Mutating a nanobody against a Rathayibacter ASCH domain

The surface this nanobody covered in the models was a patch of short strands and loops, with the edge of a helix at one side, on an ASCH domain-containing protein from Rathayibacter. Every structure here was computed, and every verdict on binding came from calculation, with no experiment behind it.

Target sequence: MADELLGLVRRGVKTATASLAADGAPAAGEHWIVCDGGGIARVVLVTEEVRIGPLDSVDDAFAWAEGEGERTRESWLDGHRRYFSRTSPGGIGDVVFERFRVVWPEADAERAAAFLRSIGASRPEELDGTPAQD

Starting nanobody, 117 residues: EVQLVESGGGLVQPGGSLRLSCAASGGLSSIRSLGWFRQAPGKEREFVAAIDIRYGATAYADSVKGRFTISADNSKNTAYLQMNSLKPEDTAVYYCAKLGSGSGGDWGQGTLVTVSS

In silico complex, binder last:
């Protein structure tokens, strides 16, 4: 992972990522080692949520959680359409929308959690798990 | 598909040592990353240690750092968890699993480690 994106993950700014479904999808509960550009393990993540769907099914909540650029659906689509098109001759298929949290190092996990609490209601609904009011 | 089988558990005194083995029947070099996890009675399974097979990079839960060492021997298709300075709190069933795709559902039997006077 690029060192800039790794820094966002370690601080809790980035809690989501997207990939092509053709490349495979994680399952909730899976753990991942993330290395820096020098190949040194820096964090272990656990996958919390996975959704598969069309690229344009992304919403502002996911774009915010991904923590990159302007963090809006429109900005996210503009960047990811270009990115995935370079590796998808014949068209972009389904996308994996993954959410995760840091579990190691414990200091980074605590820092990321504290940051997420400090930004409160600006986060997507899943922060507290409160059911939508009908 | 790679099959992983844990062994090497047993009864040990506090302060003692054990080495766990994780044999990879389909070849260790086909696995990107391997992890050790543990589950104590009445608790959820928790992360212990991980290794990137290709680069040798390692990660350890804070509770085991400095006491446990994960390693891999591609010539023997086996990964190891060397556990030193064992404490009663380390008592658990220990599991190895490949990380990433496939780690979420196919836990083996594990190997029991009991640390007791």
């Amino acid at each position: 992972m690029a060192d800039e994106l790794l820094g966002l993950v370690r601080r809790g700014v980035k809690t989501a990522t997207a990939s092509l479904a053709a490349d495979g999808a994680p399952a909730a509960g899976e753990h991942w080692i993330v290395c820096d550009g020098g190949g040194i393990a820096r964090v272990v993540l656990v996958t919390e949520e996975v959704r598969i769907g069309p690229l344009d099914s992304v919403d502002d909540a996911f774009a915010w959680a991904e923590g990159e650029g302007e963090r809006t659906r429109e900005s996210w689509l503009d960047g990811h359409r270009r990115y995935f098109s370079r590796t998808s001759p014949g068209g972009i298929g389904d996308v994996v929308f993954e959410r995760f949290r840091v579990v190691w190092p414990e200091a980074d996990a605590e820092r990321a959690a504290a940051f997420l609490r400090s930004i409160g209601a600006s986060r997507p609904e899943e922060l507290d798990g409160t059911p939508a009011q009908d | 598909e790679v099959q992983l089988v844990e062994s090497g558990g047993g009864l040990v005194q506090p302060g003692g040592s054990l080495r766990l083995s994780c044999a990879a029947s389909g070849g260790l070099s086909s696995i990107r990353s391997l992890g050790w996890f543990r589950q104590a009675p009445g608790k959820e399974r928790e992360f212990v240690a991980a290794i990137d097979i290709r680069y040798g990079a390692t990660a350890y839960a804070d509770s085991v750092k400095g006491r446990f060492t994960i390693s891999a021997d591609n010539s023997k298709n086996t990964a190891y968890l060397q556990m030193n300075s064992l404490k009663p709190e380390d008592t658990a069933v220990y599991y190895c699993a490949k990380l990433g795709s496939g780690s979420g559902g196919d836990w083996g039997q594990g190997t029991l480690v009991t640390v007791s006077s």

Residues are numbered sequentially along each chain, without an antibody numbering scheme. A script chose the mutations, and each mutant was built from and compared with the best design so far, called the reference. The first reference was the starting nanobody, which could not be placed on the target with confidence.

1. Arg32→Lys, in the binder's CDR1, was predicted to strengthen binding. The lysine kept the positive charge but made no lasting contact with the target, and the arginine had no reliable model for comparison. The contacts therefore did not explain the gain. This mutant became the reference.

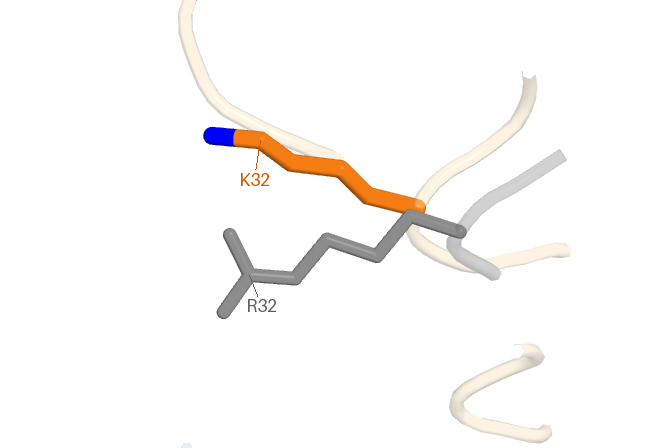
Arg32→Lys, with no target residue near enough to draw; in the close-ups, old side chains are gray, new ones orange and target residues blue. Only one of the repeated predictions is pictured each time, with dashes for its possible hydrogen bonds; some don't hold up in repeat predictions, and the text doesn't count them.

2. With Ala59→Val + Gly102→Arg, the modelled interface deteriorated. In the reference, Ala59 of CDR2 rested against target Trp104, while Gly102 of CDR3 grazed target Ala25. The mutant had no trustworthy placement. Both mutations added bulk near the target, so crowding was plausible at either site. Neither was kept.

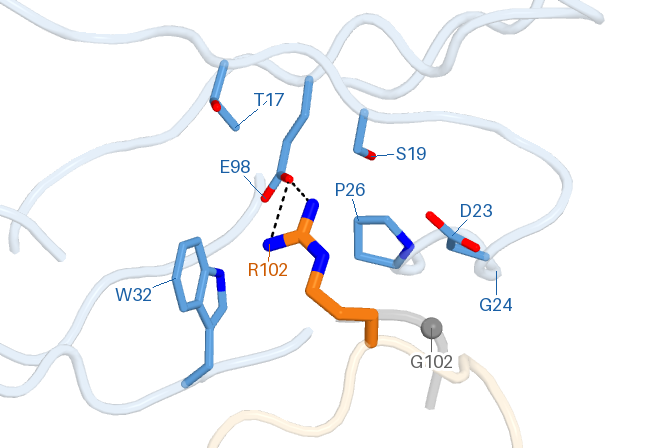
Gly102→Arg, with target residues including Asp23, Gly24, Pro26 and Trp32.

3. Ala57→Ser, in CDR2, was predicted to boost binding. The alanine had only brushed target Ile33, Cys35, Gly39 and Ala41. Serine hydrogen-bonded to the backbone of Gly39 and Ala41 and packed against Ile40, suggesting that a small hydroxyl suited the exposed backbone of this loop. Nearby, binder Asp52 settled against target Cys35, and binder Tyr55 against target Gly39. The serine was carried forward.

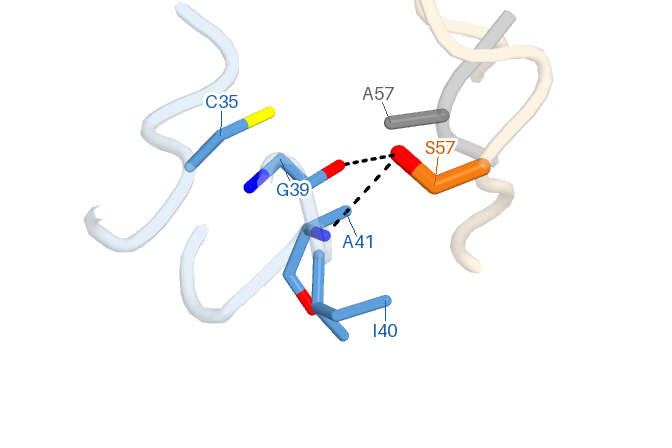
Ala57→Ser beside target Cys35, Gly39, Ile40 and Ala41.

4. The modelled interface improved with Leu34→Ile + Gly105→Asp. Neither old residue had held a steady contact, nor did the new Ile34 in CDR1. Asp105 in CDR3 hydrogen-bonded to target His31, including its backbone, and lay against target Glu30 despite their like charges. Elsewhere, binder Ala50 gained packing on target Ile33 as binder Leu99 lost it, and binder Asp62 formed a backbone hydrogen bond with target Glu106. With contacts shifting so widely, neither mutation could take sole credit. Both entered the reference.

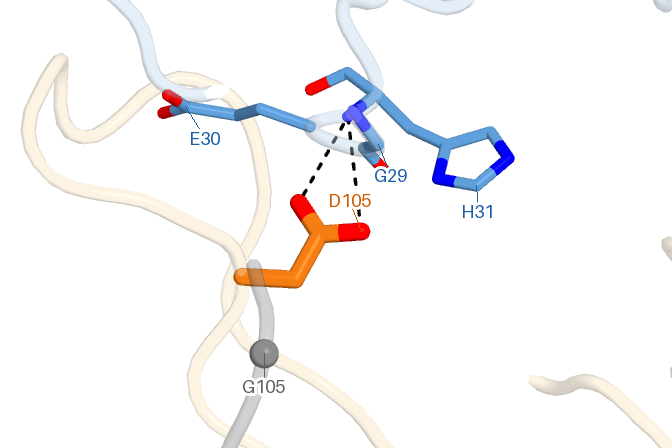
Gly105→Asp near target Gly29, Glu30 and His31, with the old binder laid onto the new pose.

5. Ser33→Gly + Ser103→Gly was predicted to strengthen binding. Binder Ser33 in CDR1 had packed against target Ile33, which the glycine only skimmed. In CDR3, position 103 stayed in light contact with target Ala27 and Glu30 and now also grazed Ala25. Binder Leu99 took back its place on target Ile33, while binder Ala50 lost that contact. Removing the side chains may have let the loops settle better, though the two effects were not separated. This mutant became the reference.

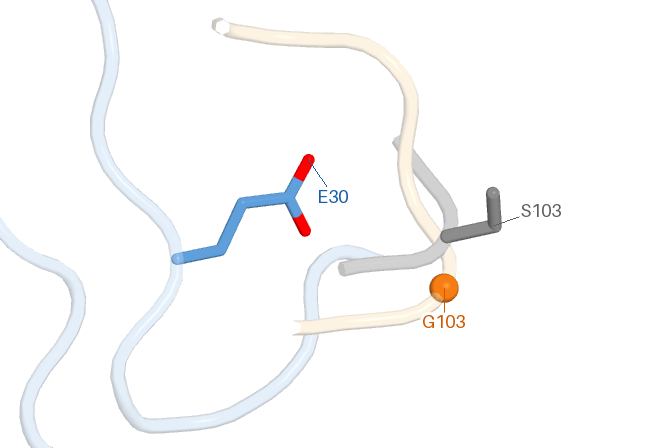
Ser103→Gly next to target Glu30.

6. Gly104→Tyr, in CDR3, was predicted to diminish binding sharply. The glycine had made glancing contact with target Ala27 and Glu30, and the mutant could not be positioned reliably. There may have been no room for a ring, or the loop may have needed a backbone shape that glycine adopts easily. The glycine stayed.

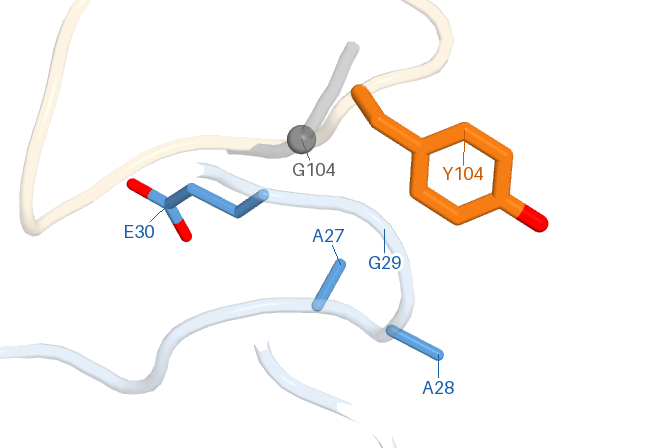
Gly104→Tyr beside target Ala27, Ala28, Gly29 and Glu30.

7. After Ser57→Val, the modelled interface deteriorated badly. The binder's serine had hydrogen-bonded to the backbone of target Gly39 and Ala41, and with valine no dependable binding arrangement emerged. Valine lacks the hydroxyl, but so did the earlier alanine, which had still allowed a credible model. That suggested the branched bulk was a problem too. Serine was retained.

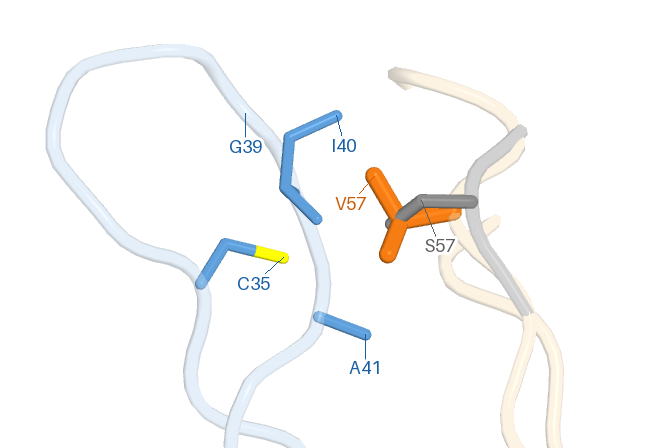
Ser57→Val laid onto the earlier design's pose, with target Cys35, Gly39, Ile40 and Ala41.

8. Asp52→Glu + Ser101→Arg left predicted binding about the same. In CDR2, the longer Glu52 kept the contact with target Cys35 and also reached target Ile33. In CDR3, Arg101 traded the serine's backbone hydrogen bond with target Glu30 for packing on Gly24 and Ala25 and a hydrogen bond to the Ala25 backbone. Meanwhile, binder Tyr55 lost its packing on Cys35, and binder Ser57 its bond to Gly39. Gains and losses apparently cancelled, and the reference stood.

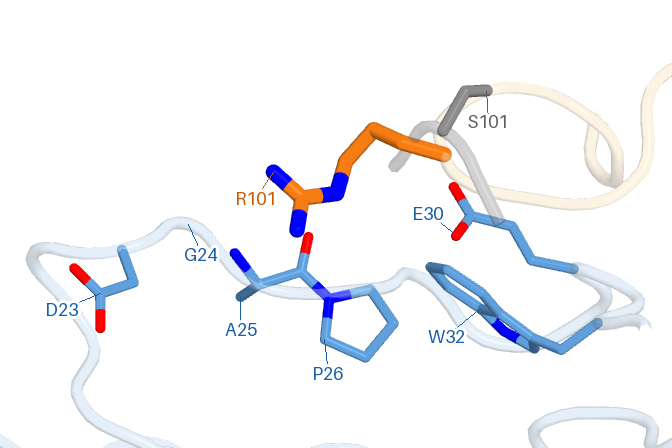
Ser101→Arg, with target residues including Gly24, Ala25, Pro26 and Glu30.

9. Leu99→Ile + Gly104→Leu, both in CDR3, was predicted to weaken binding greatly. Leu99 had packed against target His31 and Ile33, while Gly104 had only brushed target Ala27 and Glu30. The mutant's placement was uncertain. Isoleucine branches closer to the backbone and might have fitted poorly, but given the tyrosine result, replacing the glycine could have been enough by itself. Both mutations were dropped.

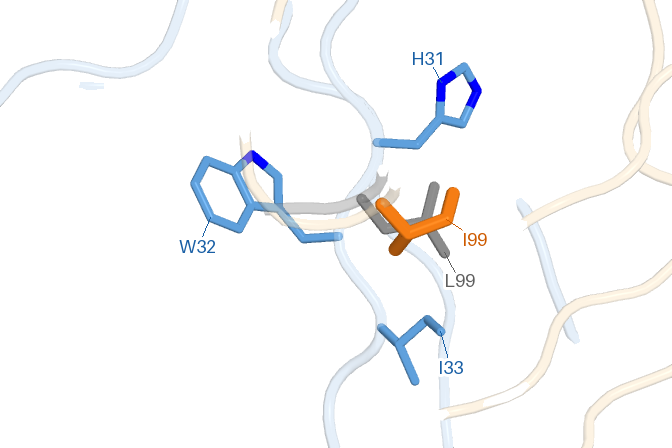
Leu99→Ile beside target His31, Trp32 and Ile33.

10. Leu99→Tyr on its own made the modelled interface deteriorate severely. No convincing complex replaced the one in which leucine lay against target His31 and Ile33. This isolated position 99 as sensitive, probably because a long, rigid ring could not sit where the compact aliphatic side chain had. Leucine remained.

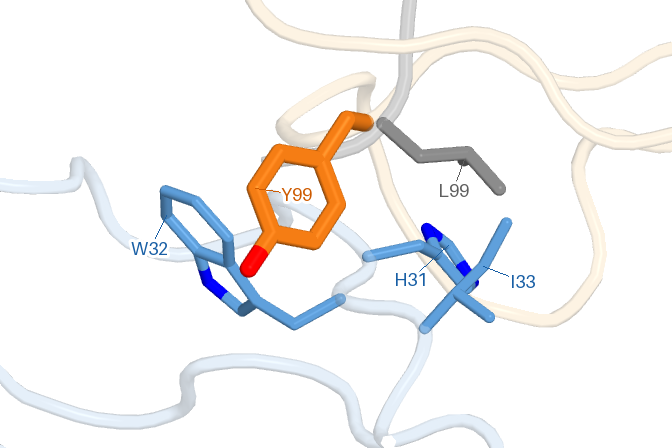
Leu99→Tyr with target His31, Trp32 and Ile33.

11. For Leu99→Gln + Gly103→Val, the prediction was that binding would diminish steeply. The mutant could not be confidently placed. Glutamine put a polar amide where leucine had packed on target His31 and Ile33, and valine added bulk where glycine had skimmed target Ala25, Ala27 and Glu30. Either could have been responsible, and the reference was unchanged.

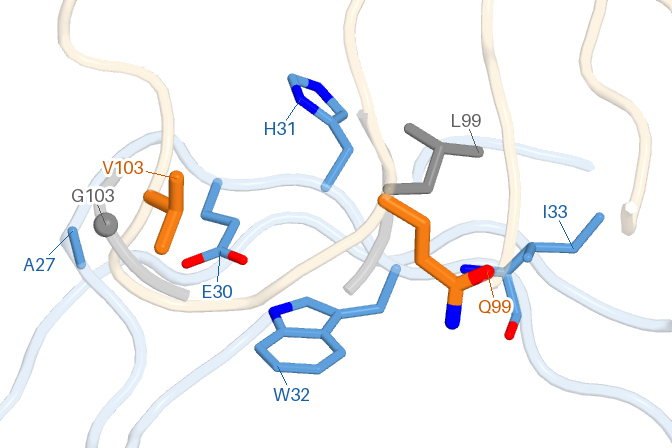
Leu99→Gln + Gly103→Val laid onto the earlier design's pose, with target Ala27, Glu30, His31, Trp32 and Ile33.

12. Tyr55→Gln + Ala59→Phe, both in CDR2, was predicted to weaken binding by a wide margin. Tyr55 had covered target Cys35 and Gly39, and Ala59 had sat against target Trp104. The mutant gave no reliable model of the complex. As in mutant 2, a larger residue at 59 accompanied a loss, hinting at limited room, but the missing tyrosine ring was also a candidate. Neither mutation was adopted.

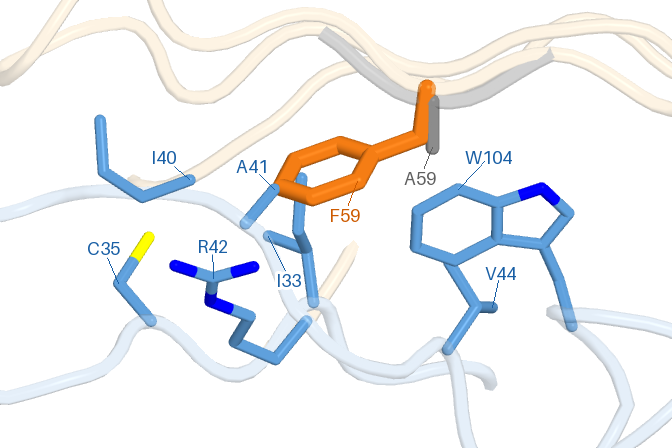
Ala59→Phe laid onto the earlier design's pose, with target residues including Ile33, Val44 and Trp104.

13. With Gly100→Tyr + Asp105→Asn, both in CDR3, the modelled interface deteriorated greatly. Tyr100 preserved the glycine's backbone-to-backbone hydrogen bond with target His31 and added packing on target Pro26 and Trp32. Asp105 had by now only grazed target Gly29, Glu30 and His31, whereas Asn105 hydrogen-bonded to the Gly29 backbone and packed on Glu30. These contacts looked favorable and did not account for the loss. The mutant was set aside.

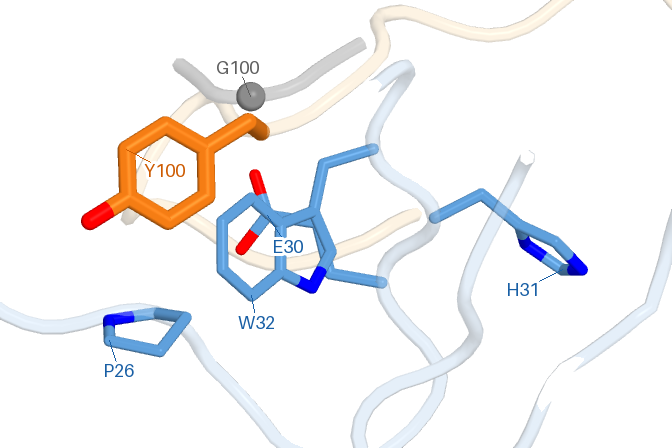
Gly100→Tyr among target Pro26, Glu30, His31 and Trp32.

14. Asp105→Gly made essentially no difference to predicted binding. The aspartate's faint contacts with target Gly29, Glu30 and His31 gave way to a faint one with Ala27, and binder Gly103 gained a backbone hydrogen bond with Glu30. The aspartate thus seemed dispensable in this background, whatever it had contributed in mutant 4. With no gain from removing it, the reference kept Asp105.

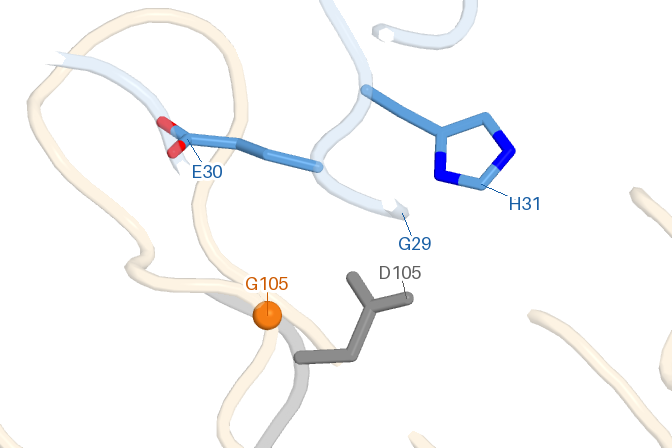
Asp105→Gly near target Gly29, Glu30 and His31.

15. Asp52→Asn + Ser57→Gly was predicted to diminish binding heavily. Asp52 had packed on target Cys35, and Ser57 had engaged the target loop from Gly39 to Ala41. Without them, the model could not settle on a credible placement. Losing the serine hydroxyl was a likely cause, given the other results at 57, although the asparagine may have contributed. Both mutations were discarded.

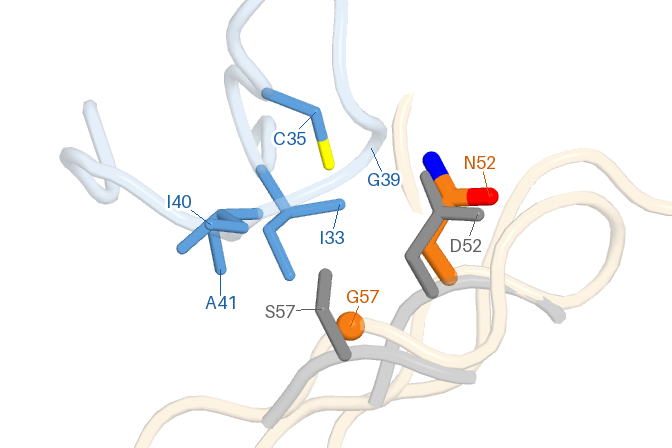
Asp52→Asn + Ser57→Gly with target Ile33, Cys35, Gly39, Ile40 and Ala41.

The best design overall was mutant 5, carrying Arg32→Lys + Ser33→Gly + Leu34→Ile + Ala57→Ser + Ser103→Gly + Gly105→Asp. It was predicted to bind far better than the starting nanobody, with moderate confidence in its modelled interface.

Final sequence: EVQLVESGGGLVQPGGSLRLSCAASGGLSSIKGIGWFRQAPGKEREFVAAIDIRYGSTAYADSVKGRFTISADNSKNTAYLQMNSLKPEDTAVYYCAKLGSGGGDDWGQGTLVTVSS

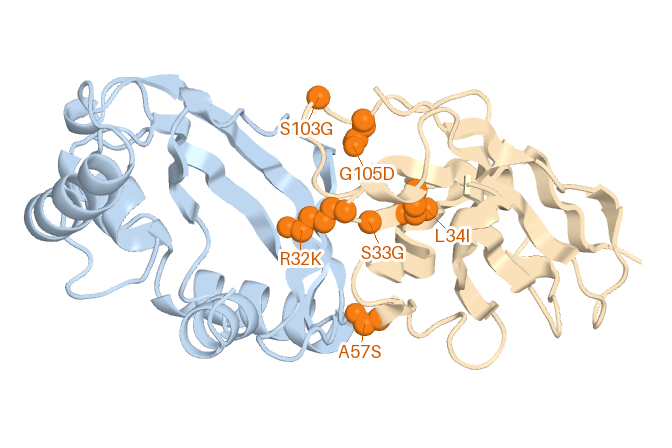
The final complex, with the target pale blue, the binder pale orange and side chains that differ from the start as orange spheres.

The predictions favored a binder that combined backbone hydrogen bonds with closely fitted packing. In CDR2, that meant a small hydroxyl at 57 for the backbone of target Gly39 and Ala41, with Asp52 and Tyr55 against target Cys35 and a small Ala59 against target Trp104. In CDR3, it meant a compact hydrophobic Leu99 on target His31 and Ile33, followed by small residues whose backbone bonded to the target: Gly100 to His31, and Ser101 and Gly102 to Glu30.

The framework contributed too, although it was never varied. Binder Phe37 packed on target His31, and binder Phe47 on target Val44, Val103 and Trp104. Binder Tyr60 and Asp62 made backbone hydrogen bonds with target Trp104 and Glu106 respectively, the latter despite like charges.

Binder positions 52, 101 and 105 showed some tolerance. The clearest things to avoid, according to the models, were valine at 57 and tyrosine at 99 or 104. Paired mutations also cautioned, less conclusively, against enlarging Ala59 or the glycines at 100, 102 and 103.